Client: The target is a bacterial DUF4160 domain-containing protein, or possibly one domain of it: MAFNLKLPSLLAKMRWKVKIRDKERVEDPHFTIIRGTTTWRVGLRDGRFLDSGSWKDMPEDLRTVVQANLGRLRAAWDRMYPHNPVSGGEAGQDD

My starting nanobody is: QVQLQESGGGLVQAGGSLRLSCAASGNIIKGFMNGWYRQAPGKEREFVAAIDIEDVTFYADSVKGRFTISRDNAKNTVYLQMNSLKPEDTAVYYCASAFQRYWGQGTQVTVSS

Backbone model:
């Protein structure tokens, strides 16, 4: 049930992907940028790389597509992880 | 509480320049990704420019080479320098902070031919 953001055809041909993985997790809201076997996790609240990586290393048109689609990425996270939403705590459900 | 306020919009002739400012009332500039977006009548809002926590800048293809995003952390302000303006740049320009979590109310930019 992973969410995959649709990318322009050039990026897809170059094996770039942007997705929200469907694993059970207790992590901060994030999405994953993929190129081949390399992955980068990026926080949905602040755009920071959770591990290694920098926006400088991403293709400029990938950066643009992410910026244009943050709403879709956040909505997908909130659907997949409703108890840990991007916009803040659930209505008093979790700690 | 936390607010963003755009200024610097207006009417300008094609080929001209404008500088937009976005002042924040809270600590949402330094250490955050900040950006500019625009919406023309009848169109979806589109990405214009962003600057991340490491000062890496991003630009839409349509403005690359003409617009420059910057920020002054001491003044808690983000700027968009717009040069070589075209009629197609006419839109309401919005600033956003914290990876598009906070938005300003917008400032009109009109480029006449």
């Amino acid at each position: 049930m992973a969410f995959n953001l649709k990318l322009p055809s050039l990026l897809a041909k170059m094996r770039w992907k942007v997705k929200i993985r469907d694993k059970e997790r207790v992590e901060d809201p994030h999405f994953t940028i993929i190129r081949g076997t390399t992955t980068w996790r990026v926080g949905l609240r602040d755009g920071r790389f959770l591990d290694s990586g920098s926006w400088k290393d991403m293709p400029e048109d990938l950066r643009t597509v992410v910026q244009a689609n943050l709403g879709r990425l956040r909505a997908a996270w909130d659907r997949m992880y409703p108890h840990n939403p991007v916009s803040g705590g659930e209505a008093g459900q979790d700690d | 509480q936390v607010q963003l306020q755009e200024s610097g919009g207006g009417l300008v002739q094609a080929g001209g320049s404008l500088r937009l400012s976005c002042a924040a009332s809270g600590n949402i500039i330094k250490g955050f990704m900040n950006g500019w977006y625009r919406q023309a009548p009848g169109k979806e809002r589109e990405f214009v420019a962003a600057i991340d926590i490491e000062d890496v800048t991003f630009y839409a293809d349509s403005v690359k080479g003409r617009f420059t995003i910057s920020r002054d952390n001491a003044k808690n302000t983000v700027y968009l320098q717009m040069n070589s303006l075209k009629p197609e740049d006419t839109a309401v320009y919005y600033c956003a902070s914290a990876f598009q979590r906070y938005w300003g109310q917008g400032t009109q930019v009109t480029v006449s031919s």

Where is the site?

Consultant: It spans a helical stretch, target Trp55 to Arg74, and neighboring strands and loops, including Leu44 to Arg48. Numbering runs sequentially along each chain, without an antibody scheme. All structures and binding outcomes here are computed, and none is backed by experiment.

Client: What about glutamine in place of the binder's Arg101?

Consultant: The mutation is computed to be unfavorable. This CDR3 arginine packs against target Arg45 despite their like charges. With glutamine no reliable pose emerges, so the cause is uncertain.

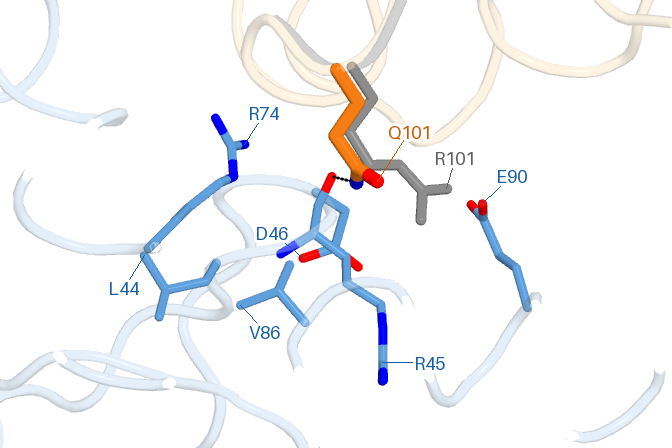
Glutamine in place of Arg101 near target Arg45, with the old side chain gray, the new orange and target residues blue. These views use one predicted model apiece and draw its polar contacts as dashes; some don't hold up in repeat predictions, and the text doesn't count them.

Client: Leucine in place of Ile53, in CDR2?

Consultant: Predicted binding is essentially unchanged. These similar hydrophobic side chains both rest against target Arg48.

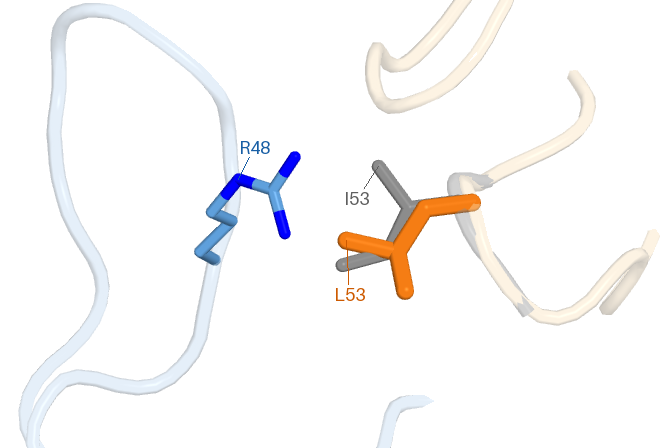
Leucine in place of Ile53, beside target Arg48.

Client: Valine in place of Asp52, with glutamine in place of Val56?

Consultant: Expect a weaker binder. Both original CDR2 residues lie against target Trp55, and Val56 also meets target Lys56. The variant cannot be placed confidently, and neither mutation can be singled out.

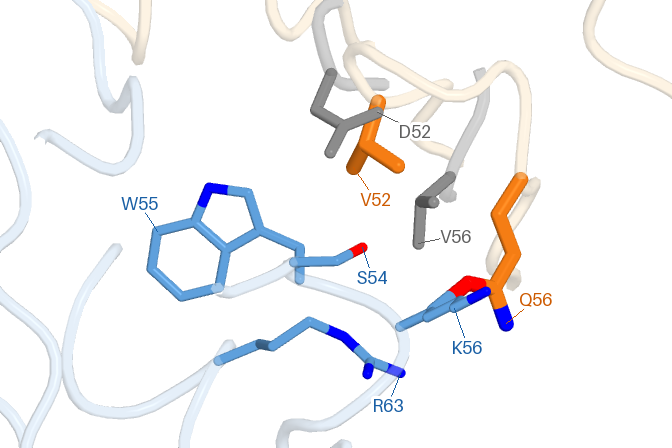
Valine in place of Asp52 and glutamine in place of Val56, near target Trp55 and Lys56.

Client: Threonine in place of Phe58?

Consultant: This is computed to be favorable and becomes the current lead. The CDR2 phenylalanine packs against target Trp55, Arg63 and Gln67. Threonine keeps only Arg63 but hydrogen-bonds to it, while the backbone of binder Tyr59 gains a bond to target Glu60. A compact polar residue seems to suit this charged patch.

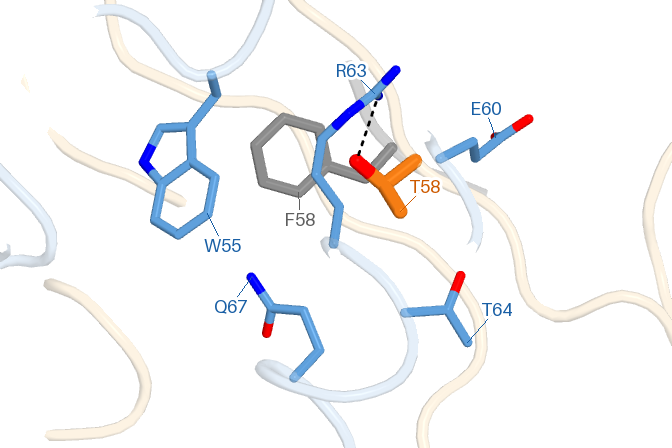
Threonine in place of Phe58, with target Trp55, Glu60, Arg63 and Gln67.

Client: On that lead, glutamate in place of Gln100?

Consultant: A weaker binder is expected. Glutamine hydrogen-bonds to both the side chain and backbone of target Gln67. Glutamate still touches target Leu70 but loses both bonds, probably because it cannot donate them.

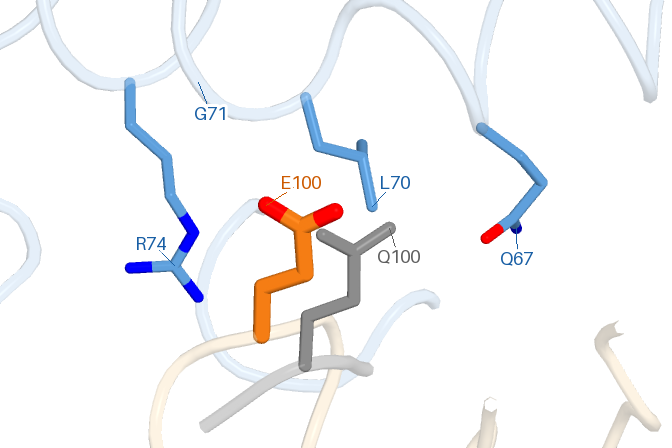
Glutamate in place of Gln100, near target Gln67 and Leu70.

Client: Glutamine in place of Met33, plus phenylalanine in place of Thr58?

Consultant: The pair is computed to be unfavorable. In CDR1, position 33 trades packing on target Trp55 for a hydrogen bond to target Gln67. Phenylalanine loses threonine's bond to target Arg63, and the backbone bonds from binder Thr57 and Tyr59 disappear. Undoing the earlier gain may explain much of this, leaving glutamine's share unclear.

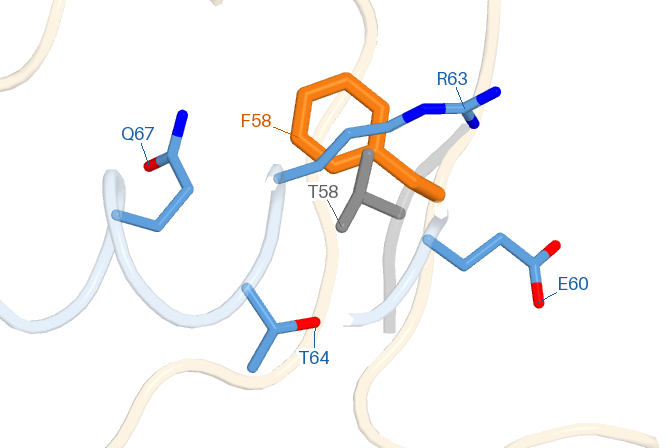
Phenylalanine in place of Thr58, near target Arg63 and Gln67.

Client: Glutamate in place of Gln100 together with glutamine in place of Arg101?

Consultant: This variant is expected to be a much weaker binder. Both bonds to target Gln67 vanish again, as does binder Tyr59's bond to target Glu60. Gln101 hydrogen-bonds to the backbone of target Arg45, yet the drop exceeds that for glutamate alone, suggesting that arginine's value goes beyond its visible contacts.

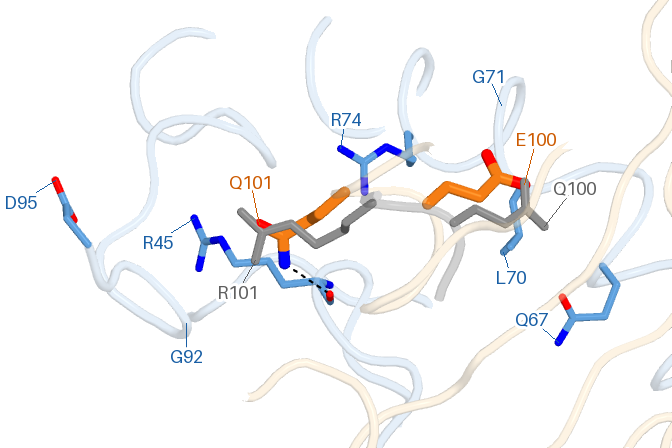
Glutamate in place of Gln100 and glutamine in place of Arg101, with target Arg45, Gln67 and Leu70.

Client: Glutamate in place of Tyr59?

Consultant: It is computed to be strongly unfavorable. The backbone bond to target Glu60 is lost, and the two carboxylates sit close together. Their repulsion probably outweighs a new salt bridge between binder Arg101 and target Glu90.

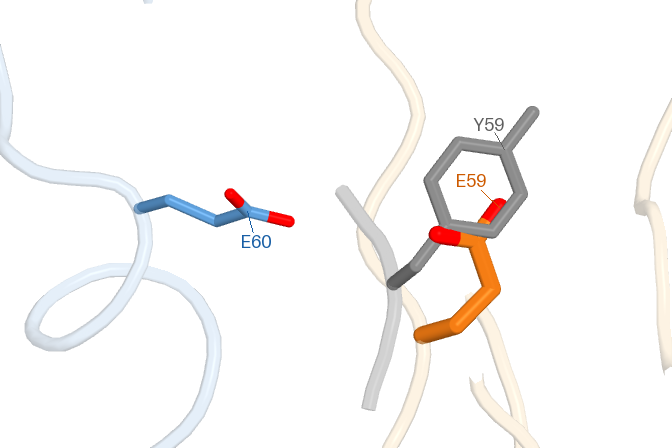
Glutamate in place of Tyr59, beside target Glu60.

Client: In CDR1, glutamine in place of Gly26 and arginine in place of Gly31?

Consultant: The variant is expected to be a stronger binder and is now the current lead. Position 26 makes no lasting target contact either way. Arg31 keeps glycine's backbone bond to target Arg48 and adds a salt bridge to target Asp94, while binder Phe32 gains packing on target Asp46, Ala91 and Gly92. Arginine plausibly suits the acidic tail, but neither mutation is tested alone.

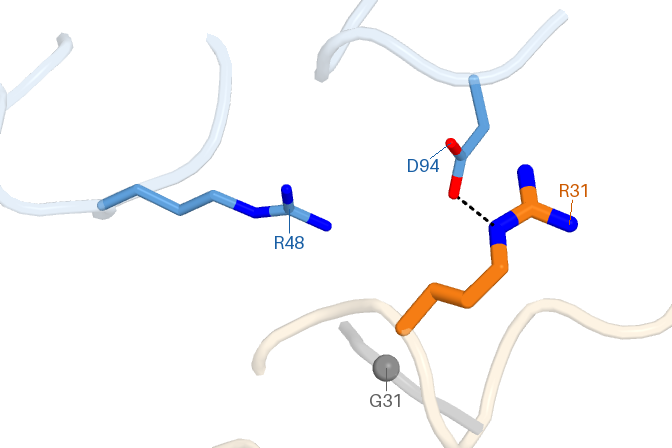
Arginine in place of Gly31, with target Arg48 and Asp94.

Client: Tyrosine in place of Ile53?

Consultant: That is computed to be about neutral, so the lead stays. Isoleucine has no stable target contact in this lead, whereas tyrosine packs against target Arg48 and hydrogen-bonds to the backbone of target Phe49. The extra contacts bring no clear predicted gain.

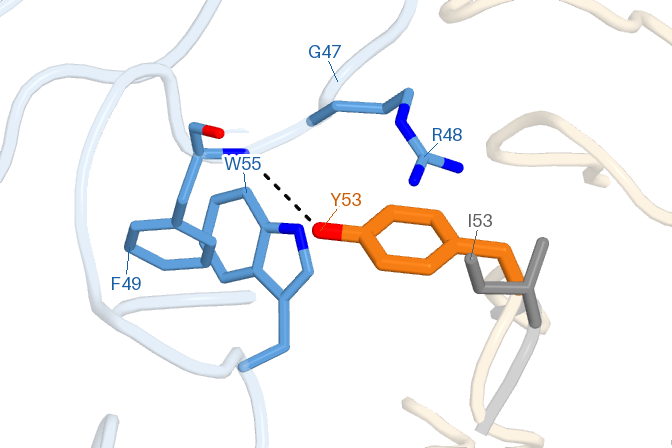
Tyrosine in place of Ile53, near target Arg48 and Phe49.

Client: Arginine in place of Met33, with asparagine in place of Arg101?

Consultant: A far weaker binder is expected. In the lead, Met33 packs against target Trp55, while Arg101 touches target Arg45 and Ala91 and bonds to the backbone of target Gly89. The variant has no dependable pose, and either mutation could be responsible.

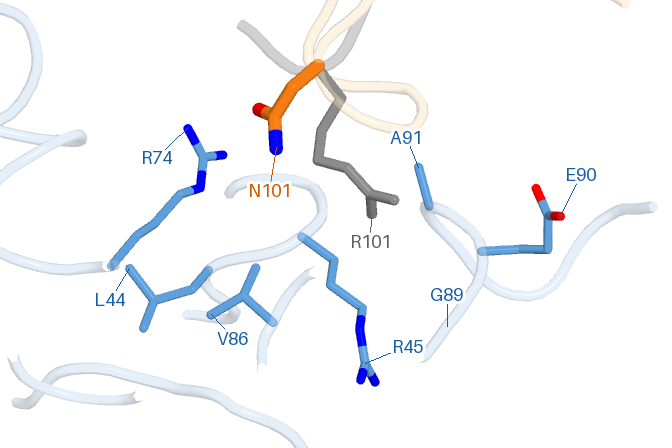
Asparagine in place of Arg101, overlaid on the lead's pose near target Arg45, Gly89 and Ala91.

Client: Threonine in place of Phe32?

Consultant: The mutation is computed to be favorable, giving a new current lead. Phenylalanine touches target Asp46, Arg48, Ala91 and Gly92; threonine keeps just Asp46. However, binder Met33 gains a backbone-to-backbone hydrogen bond with that aspartate, and binder Ile53 regains target Arg48. The smaller side chain may let CDR1 settle against the target loop.

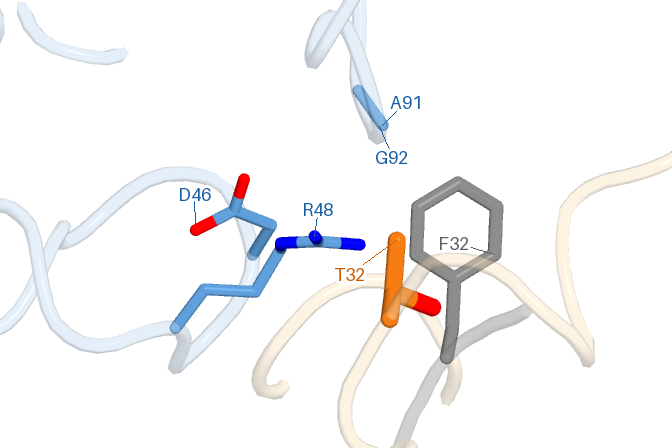
Threonine in place of Phe32, with target Asp46, Arg48, Ala91 and Gly92.

Client: Phenylalanine in place of Tyr102?

Consultant: No real change in binding is predicted, and the lead stands. Either CDR3 ring only grazes target Ala91, so the hydroxyl appears dispensable.

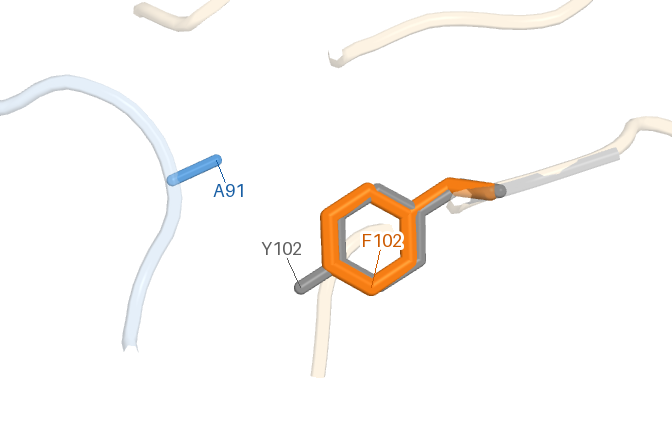
Phenylalanine in place of Tyr102, near target Ala91.

Client: Valine in place of Ile28, and tyrosine in place of Thr32?

Consultant: Together they are computed to be unfavorable. Position 28 has no persistent target contact with either residue. Tyrosine keeps target Asp46 and adds packing and a hydrogen bond at target Gly92, but binder Met33's backbone bond and Ile53's packing are lost. That fits a penalty for bulk at 32, though valine may contribute.

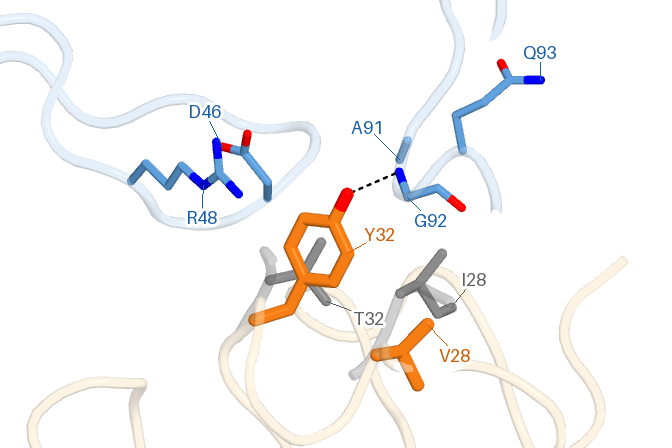
Valine in place of Ile28 and tyrosine in place of Thr32, with target Asp46 and Gly92.

Client: Alanine in place of Thr58?

Consultant: This variant is expected to be a much weaker binder. Threonine packs against target Glu60 and Arg63 and hydrogen-bonds to the latter. Alanine yields no trustworthy pose, but small size alone is apparently insufficient; the hydroxyl probably matters.

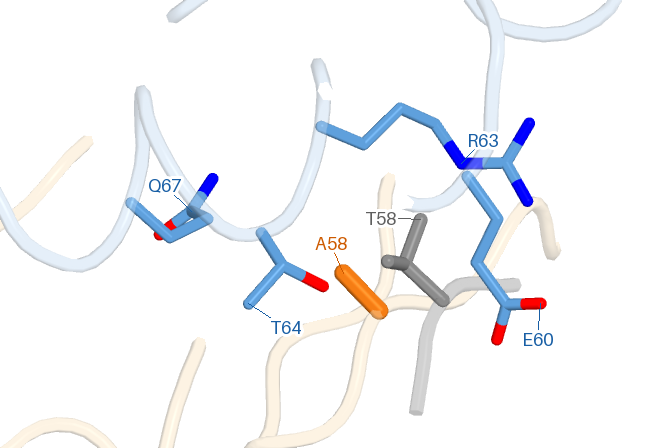
Alanine in place of Thr58, near target Glu60 and Arg63.

Client: Arginine in place of Phe99?

Consultant: That is computed to be highly unfavorable. This CDR3 ring nestles among target Phe31, Val42, Leu44, Asp46, Gly47 and Leu70, and its backbone bonds to target Arg74. The variant's pose is unresolved, but a charge likely fits poorly in this mostly hydrophobic pocket.

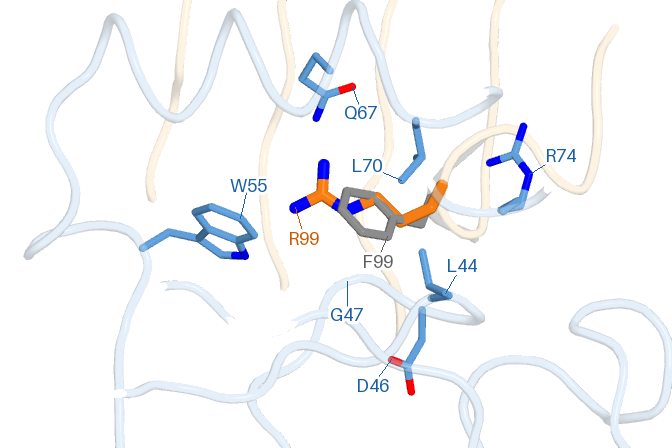
Arginine in place of Phe99, overlaid on the lead's pose near target Leu44, Leu70 and Arg74.

Client: Which design comes out best?

Consultant: The lead carrying Gln26, Arg31, Thr32 and Thr58. It is expected to be a much stronger binder than the start, with a confidently predicted interface: QVQLQESGGGLVQAGGSLRLSCAASQNIIKRTMNGWYRQAPGKEREFVAAIDIEDVTTYADSVKGRFTISRDNAKNTVYLQMNSLKPEDTAVYYCASAFQRYWGQGTQVTVSS

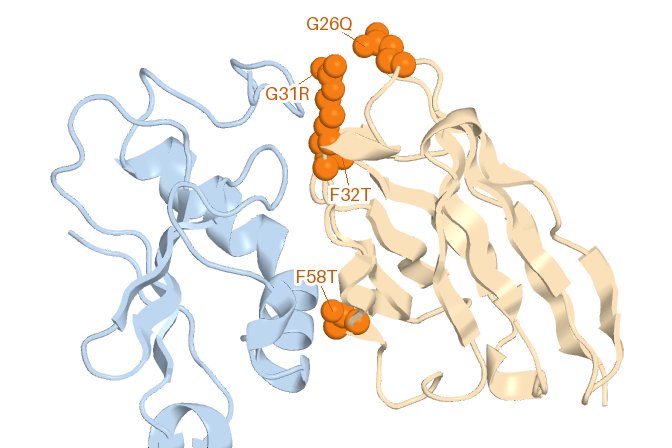
The final complex, with the target pale blue, the binder pale orange and side chains differing from the start as orange spheres.

Client: What does this target want from a binder?

Consultant: In CDR3, the predictions favor hydrophobic Phe99 in the pocket, Gln100 donating hydrogen bonds to target Gln67, and Arg101 beside target Arg45. In CDR2, they favor a small hydroxyl-bearing residue at 58, facing target Arg63. In CDR1, they favor compact Thr32 and Arg31 paired with Gln26, although the salt bridge to target Asp94 does not persist in the final model. Binder Met33, Asp52 and Val56 cover target Trp55 and seem worth keeping, though none is tested alone. Binder positions 53 and 102 tolerate the substitutions tried.

The predictions argue against acidic residues at binder positions 59 and 100, arginine at 99, aromatic bulk at 32 or 58, and alanine at 58.